Student: A glutamine sits among the largely hydrophobic side chains of this site, on a Mor transcription activator domain-containing protein from Xanthomonadaceae.

The target's sequence is MAEDTKAEELTDALRDAFAANLRTAVAGLPAHQALQLADTLCRVQLDMLAGKRVTYKASKAIDGEAIAEDWRRGKTIQEIVEQHGCSRVTAYRYHPNKRTRKNKAA

The starting 70-residue minibinder is SIEELIERLERLVDILKRRMKRYMRNLRRELGGTYSEEIIEAIEEIFRRMTNETIEKLKEEVLERAMRNQ

Computed backbone of the complex, before any changes:
Amino acid sequence: MAEDTKAEELTDALRDAFAANLRTAVAGLPAHQALQLADTLCRVQLDMLAGKRVTYKASKAIDGEAIAEDWRRGKTIQEIVEQHGCSRVTAYRYHPNKRTRKNKAA
Amino acid sequence: SIEELIERLERLVDILKRRMKRYMRNLRRELGGTYSEEIIEAIEEIFRRMTNETIEKLKEEVLERAMRNQ
Repeated sequence: MAEDTKAEELTDALRDAFAANLRTAVAGLPAHQALQLADTLCRVQLDMLAGKRVTYKASKAIDGEAIAEDWRRGKTIQEIVEQHGCSRVTAYRYHPNKRTRKNKAA
Repeated sequence: SIEELIERLERLVDILKRRMKRYMRNLRRELGGTYSEEIIEAIEEIFRRMTNETIEKLKEEVLERAMRNQ
């Protein structure tokens, strides 16, 4: 939180750039509205770019060992499904304590 | 290798572009009650354009660093 002075500077520069582009593209846009929109766009872009940066994995089929490792690190089922592009059934299949679910009730 | 890095960067760009569409949809939802459709379309165009520029700059920086560290 307090360590983000450099991130704050980068955010300010991006916000200024968004504001300038908004005022160029939308004639008559008041400066305060341009700044509000710019702040919103800046936060959305940063969240988009930074949010799941570590989850880009090109082309890999399901990697059971990587899933098992994520379970051991304490990741949630939701995180595993999103990061590996697999179903919940597949994620649980590779749980390290593989008490293979005998069978589903239905 | 530089070719492998380029391939990985291209795949990352594809992921980011798909994520960008989702974020733009959420943005439209948040702003739709406040701004006109014309303004929202301008916002979407600007967000898409500037975000693509940022992605391009990041790609260039990664490639430049890889070439300097050869």

How does the binder meet that glutamine?

Tutor: Its Thr51 and Thr54, on helix 2, both hydrogen-bond to it, at target position 45. All structures and binding outcomes here are computed predictions, not laboratory measurements.

Student: The first trial is Thr54Phe in the binder, replacing one of those partners of Gln45. What happens?

Tutor: It is expected to hurt. Phe54 reaches target Leu49 but loses the hydrogen bond, and binder Leu27 leaves target Leu41. The rigid ring may fit poorly here.

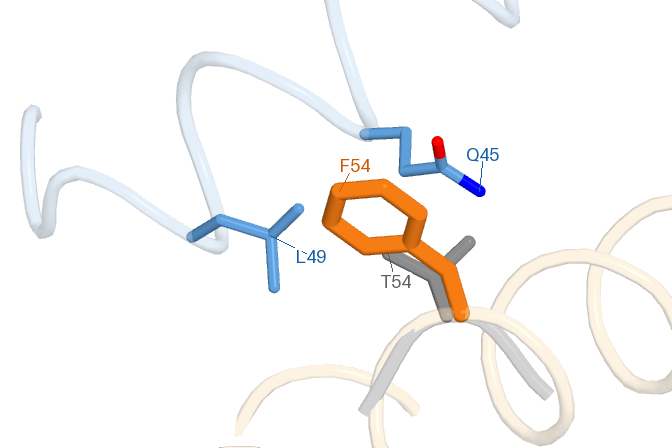
Thr54Phe near target Gln45 and Leu49, with the old side chain gray, the new one orange and target residues blue. Throughout, dashed lines are the polar contacts of just the one model drawn; the discussion ignores those that don't recur across predictions.

Student: And Leu12Ser+Phe47Asn+Thr51Arg? Leu12 has no lasting target contact, Phe47 lies against target Phe18, Leu41, Val44 and Gln45, and Thr51 meets Gln45 and Met48.

Tutor: This is expected to be a much weaker binder, with no reliable placement on the target. Removing a central aromatic ring could be costly, but the three effects cannot be separated.

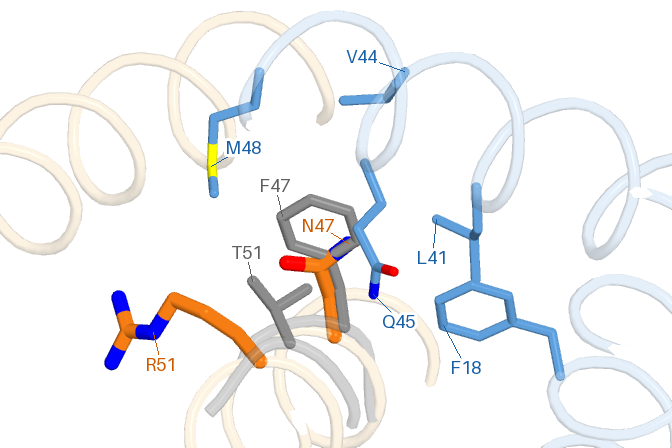
Phe47Asn and Thr51Arg with target Phe18, Leu41, Val44, Gln45 and Met48.

Student: Ala42 only grazes target Val26. What about Ala42Ile?

Tutor: That is expected to help. Ile42 rests against target Ala25 and Val26, probably covering hydrophobic surface that alanine is too short to reach. This becomes the working design, the baseline for comparison.

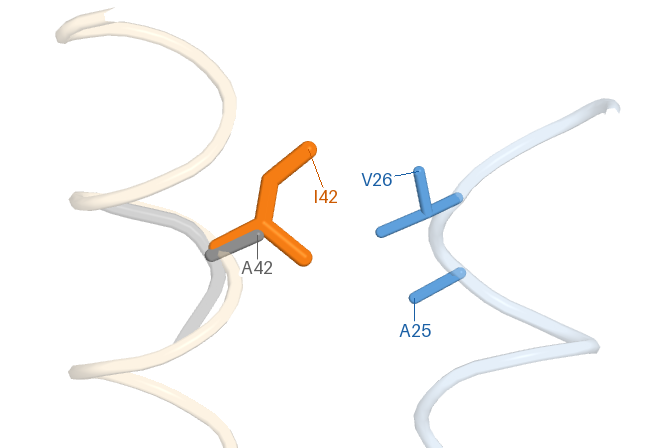
Ala42Ile beside target Ala25 and Val26.

Student: Next is Tyr23Gln, on helix 1. Tyr23 now touches target Val44, Asp47, Met48 and Val54, and hydrogen-bonds to the Lys52 backbone.

Tutor: A weaker binder is expected. Gln23 keeps only Val44, so in these surroundings it apparently cannot replace the ring's broad contact. Tyrosine stays.

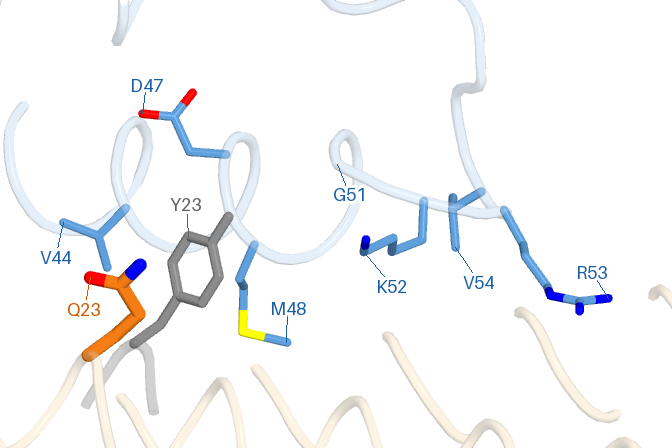
Tyr23Gln with target Val44, Asp47, Met48, Lys52 and Val54.

Student: What of Met20Ile+Glu30Gln+Ile46Arg+Leu58Phe? Met20 contacts target Met48, and Ile46 contacts Phe18, Asn21 and Leu22. Glu30 skims target Thr40, Ala58 and Ala61, and Leu58 skims Leu49.

Tutor: Together they are expected to hurt badly, and no dependable complex emerges. Arginine's charge in a mostly hydrophobic patch is a plausible culprit, though it is not tested alone.

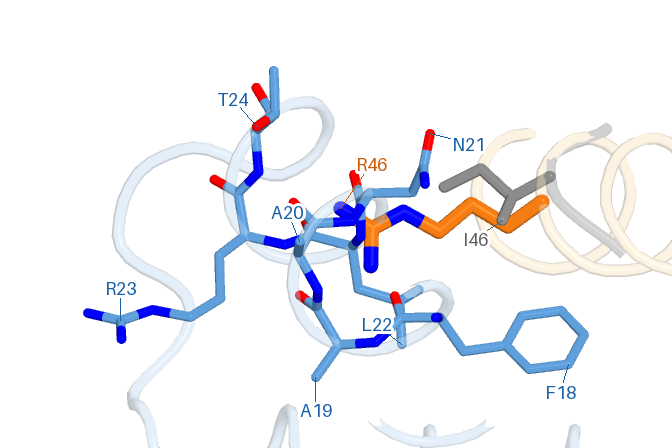
Ile46Arg near target Phe18, Asn21 and Leu22.

Student: How about Thr51Val alone? The threonine hydrogen-bonds to target Gln45 and touches Met48.

Tutor: It is expected to hurt greatly. Val51 still touches both, but the hydrogen bond disappears, and binder Met50 loses target Asn21. Valine is nearly threonine's shape with a methyl in place of the hydroxyl, which suggests the hydroxyl is what matters.

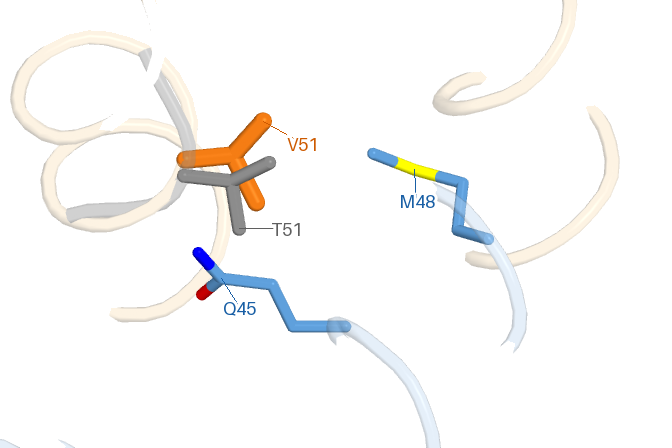
Thr51Val beside target Gln45 and Met48.

Student: And Thr54Leu, where the threonine both touches and hydrogen-bonds to target Gln45?

Tutor: The variant is expected to be a weaker binder. Leu54 contacts target Gln45 and Leu49 without the hydrogen bond, while binder Thr51 loses its close packing against Gln45. The branched side chain may disturb its neighbor's fit.

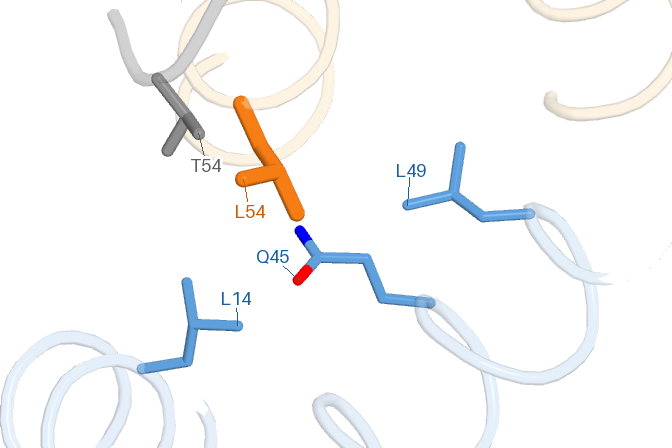
Thr54Leu with target Leu14, Gln45 and Leu49.

Student: Arg29 just brushes target Lys60. What does Arg29Lys do?

Tutor: It is expected to make little difference. Lys29 has no persistent target contact, and exchanging positive charges at the rim probably changes little. The working design keeps arginine.

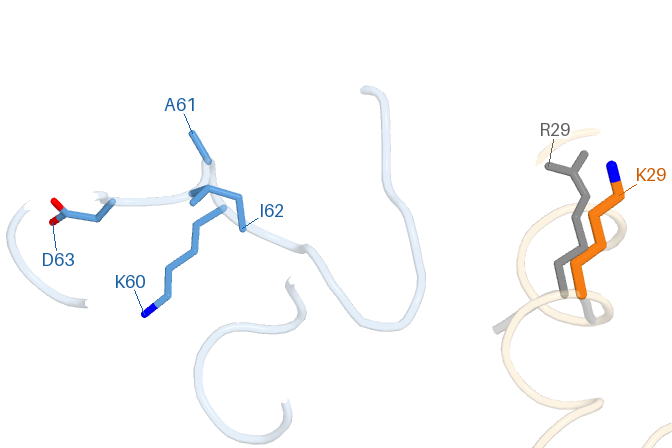
Arg29Lys near target Lys60 and Ala61.

Student: Then Leu16Asn+Tyr23Ala+Thr51Val? Leu16 touches target Leu49, Tyr23 spans the patch around Val44 and Met48, and Thr51 bonds to Gln45.

Tutor: Expect a far weaker binder. It shifts, with Asn16 and Ala23 touching only target Met48. Val51 still meets Gln45 and Met48 and binder Ile55 gains Leu49, but both hydrogen bonds to Gln45 vanish. Thr51Val is damaging alone, so the others' share is unclear.

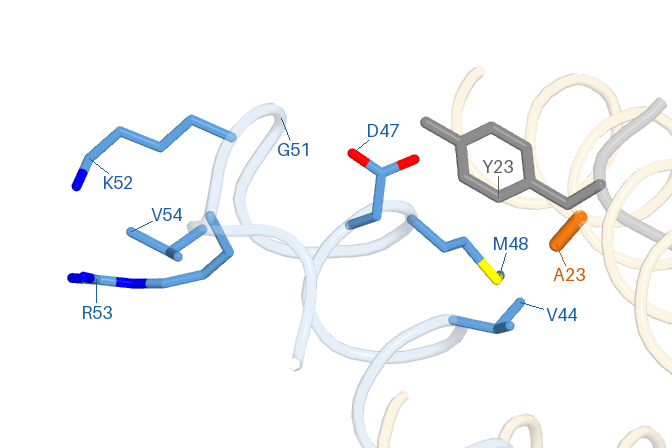
Tyr23Ala with target Val44, Asp47, Met48 and Val54.

Student: Phe47Tyr adds a hydroxyl to the ring lying against target Phe18, Leu41, Val44 and Gln45. How does it fare?

Tutor: The substitution is expected to hurt. Tyr47 loses Phe18 and keeps the other three, although binder Leu58 gains target Leu49. A hydroxyl is probably awkward in this greasy pocket.

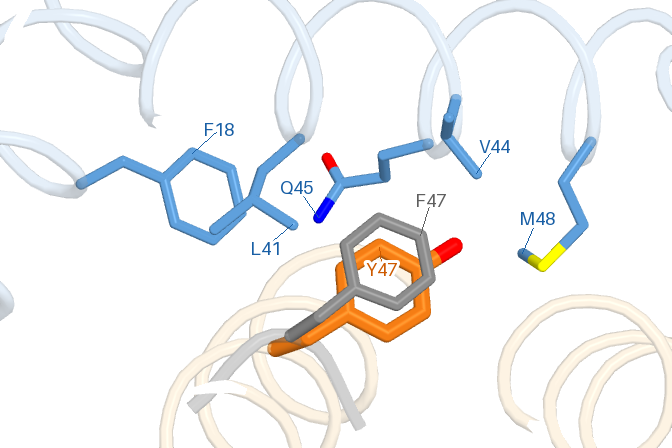
Phe47Tyr among target Phe18, Leu41, Val44 and Gln45.

Student: What about Arg19Lys+Leu31Ala+Tyr35Arg? Arg19 touches target Met48 and hydrogen-bonds to its backbone, while Leu31 and the loop residue Tyr35 contact target Leu37.

Tutor: These are expected to hurt severely. Lys19 keeps only the hydrogen bond, Ala31 merely grazes target Thr40, and Arg35 still meets Leu37. The binder moves, and its Ile42 leaves target Ala25. Reduced hydrophobic cover may be responsible.

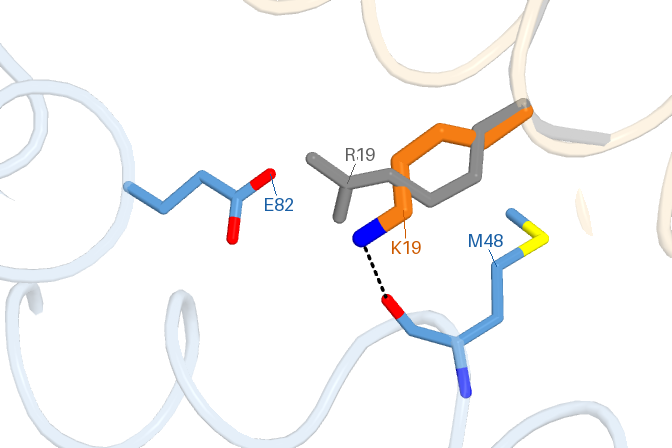
Arg19Lys with target Met48 and Glu82.

Student: And Leu16Phe+Ile42Val+Ile43Trp? Leu16 contacts target Leu49, Ile42 contacts Ala25 and Val26, and Ile43 contacts Leu37 and Leu41.

Tutor: A much weaker binder is expected. Phe16 and Val42 keep the same partners, but Trp43 retains only Leu41. The binder shifts, pulling its Leu27 off target Leu41 and its Leu31 off Leu37. Tryptophan's bulk may wedge the surfaces apart, though this trial cannot isolate it.

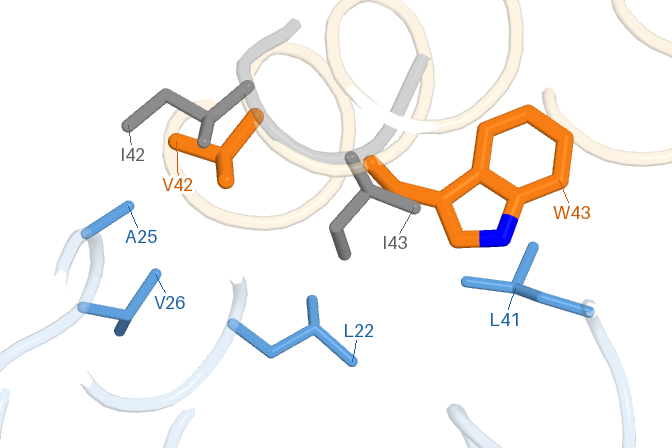
Ile43Trp and Ile42Val near target Leu22, Ala25, Val26 and Leu41.

Student: Next comes Arg19Gln+Tyr23Ser+Thr51Ile+Ile55Glu. The first three old residues hydrogen-bond to target Met48, Lys52 and Gln45, respectively, and Ile55 brushes Met48 and Leu49.

Tutor: The set is expected to hurt heavily, leaving no trustworthy binding arrangement. Isoleucine, like valine, lacks the hydroxyl at position 51, which may explain part of the loss.

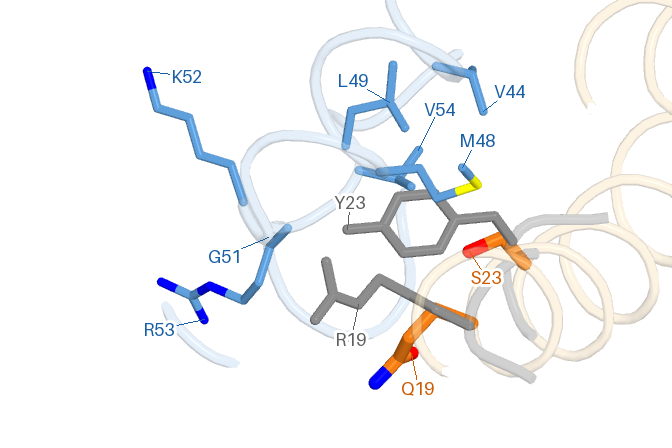
Tyr23Ser and Arg19Gln near target Val44, Met48, Lys52 and Val54.

Student: What about Glu30Phe+Met50Leu+Val62Ala? Glu30 skims target Thr40, Ala58 and Ala61, Met50 touches Ala17, Phe18 and Asn21, and Val62 has no regular partner.

Tutor: This is expected to be a stronger binder, and it becomes the working design. Phe30 meets target Tyr56 and Ala61, Leu50 keeps Ala17 and Phe18, and Ala62 stays out of contact. Binder Asn26 gains target Tyr56 and Leu58 gains Leu49, while Leu31 loses Leu37. Covering Tyr56 with another ring is a plausible benefit, but the credit belongs to the group.

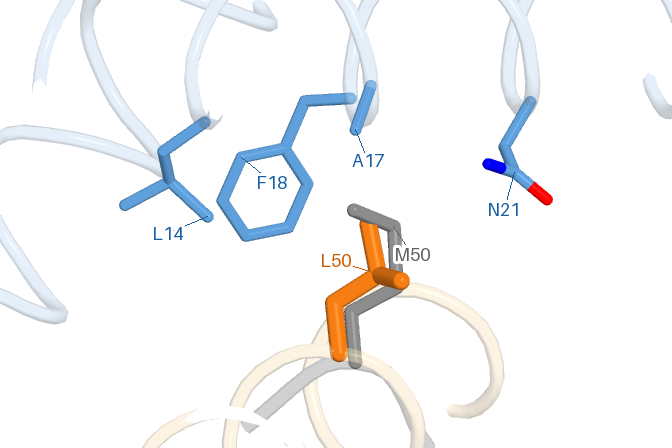
Met50Leu with target Leu14, Ala17, Phe18 and Asn21.

Student: And Tyr23Gln+Asn26Arg+Glu44Val+Thr54Met? Tyr23 still covers its patch around target Met48, Asn26 touches Tyr56, Glu44 has no stable target contact, and Thr54 bonds to Gln45.

Tutor: The combination is expected to help, and all four carry forward. Gln23 touches target Val44, Met48 and Val54 and hydrogen-bonds to Tyr56 through both side chain and backbone. Arg26 lies against Tyr56 and bonds to the Val54 backbone. Binder Val44 makes no lasting contact, while Met54 trades the hydrogen bond for packing against target Leu14, Gln45 and Leu49. Binder Ile43 gains target Leu22 and Ile55 gains Leu49, whereas Thr51 loses Met48 and Leu58 loses Leu49.

Tyr23Gln is unfavorable alone, so its new neighbors probably help it engage the target's loop. Flexible methionine may also fit where phenylalanine and leucine do not, though neither idea is tested separately.

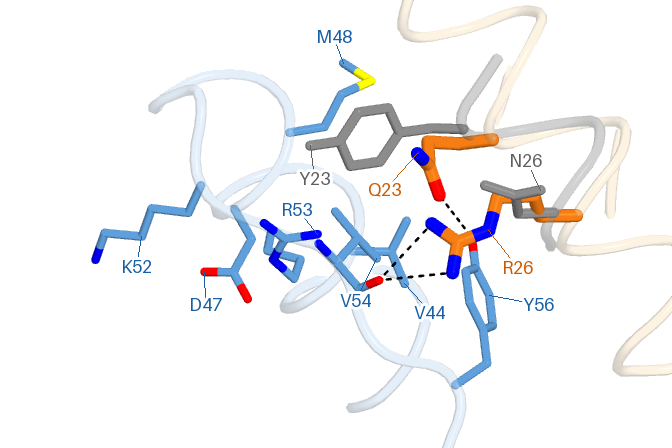
Tyr23Gln and Asn26Arg with target Val44, Met48, Val54 and Tyr56.

Student: What about Arg19Asn+Arg26His+Phe47Trp+Arg49Gln? The arginines hydrogen-bond to the target's Met48 backbone, Val54 backbone and Asn21, respectively, and Phe47 occupies the pocket by Phe18.

Tutor: It is expected to be a weaker binder. Asn19 and His26 still touch target Met48 and Tyr56, but all three arginine hydrogen bonds go, and binder Gln23 loses target Val44 and its backbone bond to Tyr56. Trp47 keeps the pocket contacts, adding Met48 and a bond to the Leu41 backbone. The lost polar links probably outweigh those gains.

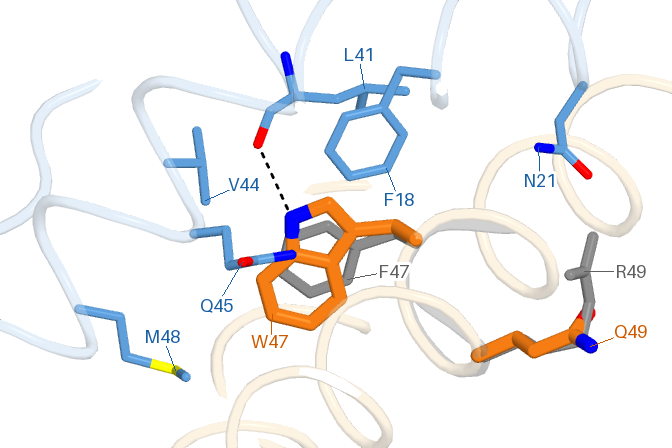
Phe47Trp and Arg49Gln with target Phe18, Asn21, Leu41, Gln45 and Met48.

Student: Which design is best overall?

Tutor: The one carrying Tyr23Gln+Asn26Arg+Glu30Phe+Ala42Ile+Glu44Val+Met50Leu+Thr54Met+Val62Ala. It is expected to be a much stronger binder than the start, with a confidently modelled interface.

Its sequence is SIEELIERLERLVDILKRRMKRQMRRLRRFLGGTYSEEIIEIIVEIFRRLTNEMIEKLKEEALERAMRNQ

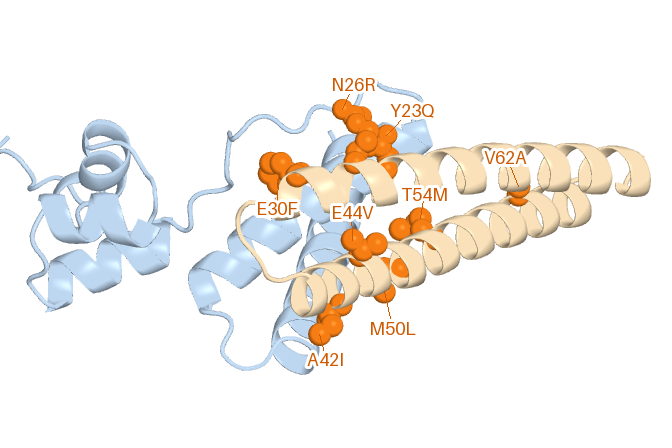
The final complex, with the target pale blue, the binder pale orange and side chains that differ from the start as orange spheres.

Student: So what does this target want from a binder?

Tutor: The predictions favor a hydrophobic helix 2 face around one polar anchor, Thr51, whose hydroxyl bonds to target Gln45. Phe47 fills the pocket by target Phe18 and Leu41, flanked by aliphatic Ile43, Ile46 and Leu50, while Ile42 covers target Ala25.

On helix 1, they favor Arg19 bonding to the target's Met48 backbone, and Gln23, Arg26 and Phe30 engaging its Val54 and Tyr56 loop. Gln23 and the flexible Met54 are supported only in combination.

They argue against removing the hydroxyl at binder position 51, adding one at 47, or placing phenylalanine or leucine at 54. Less certainly, they discourage bulk at 43, charge at 46, and shortening the arginines that hydrogen-bond to the target.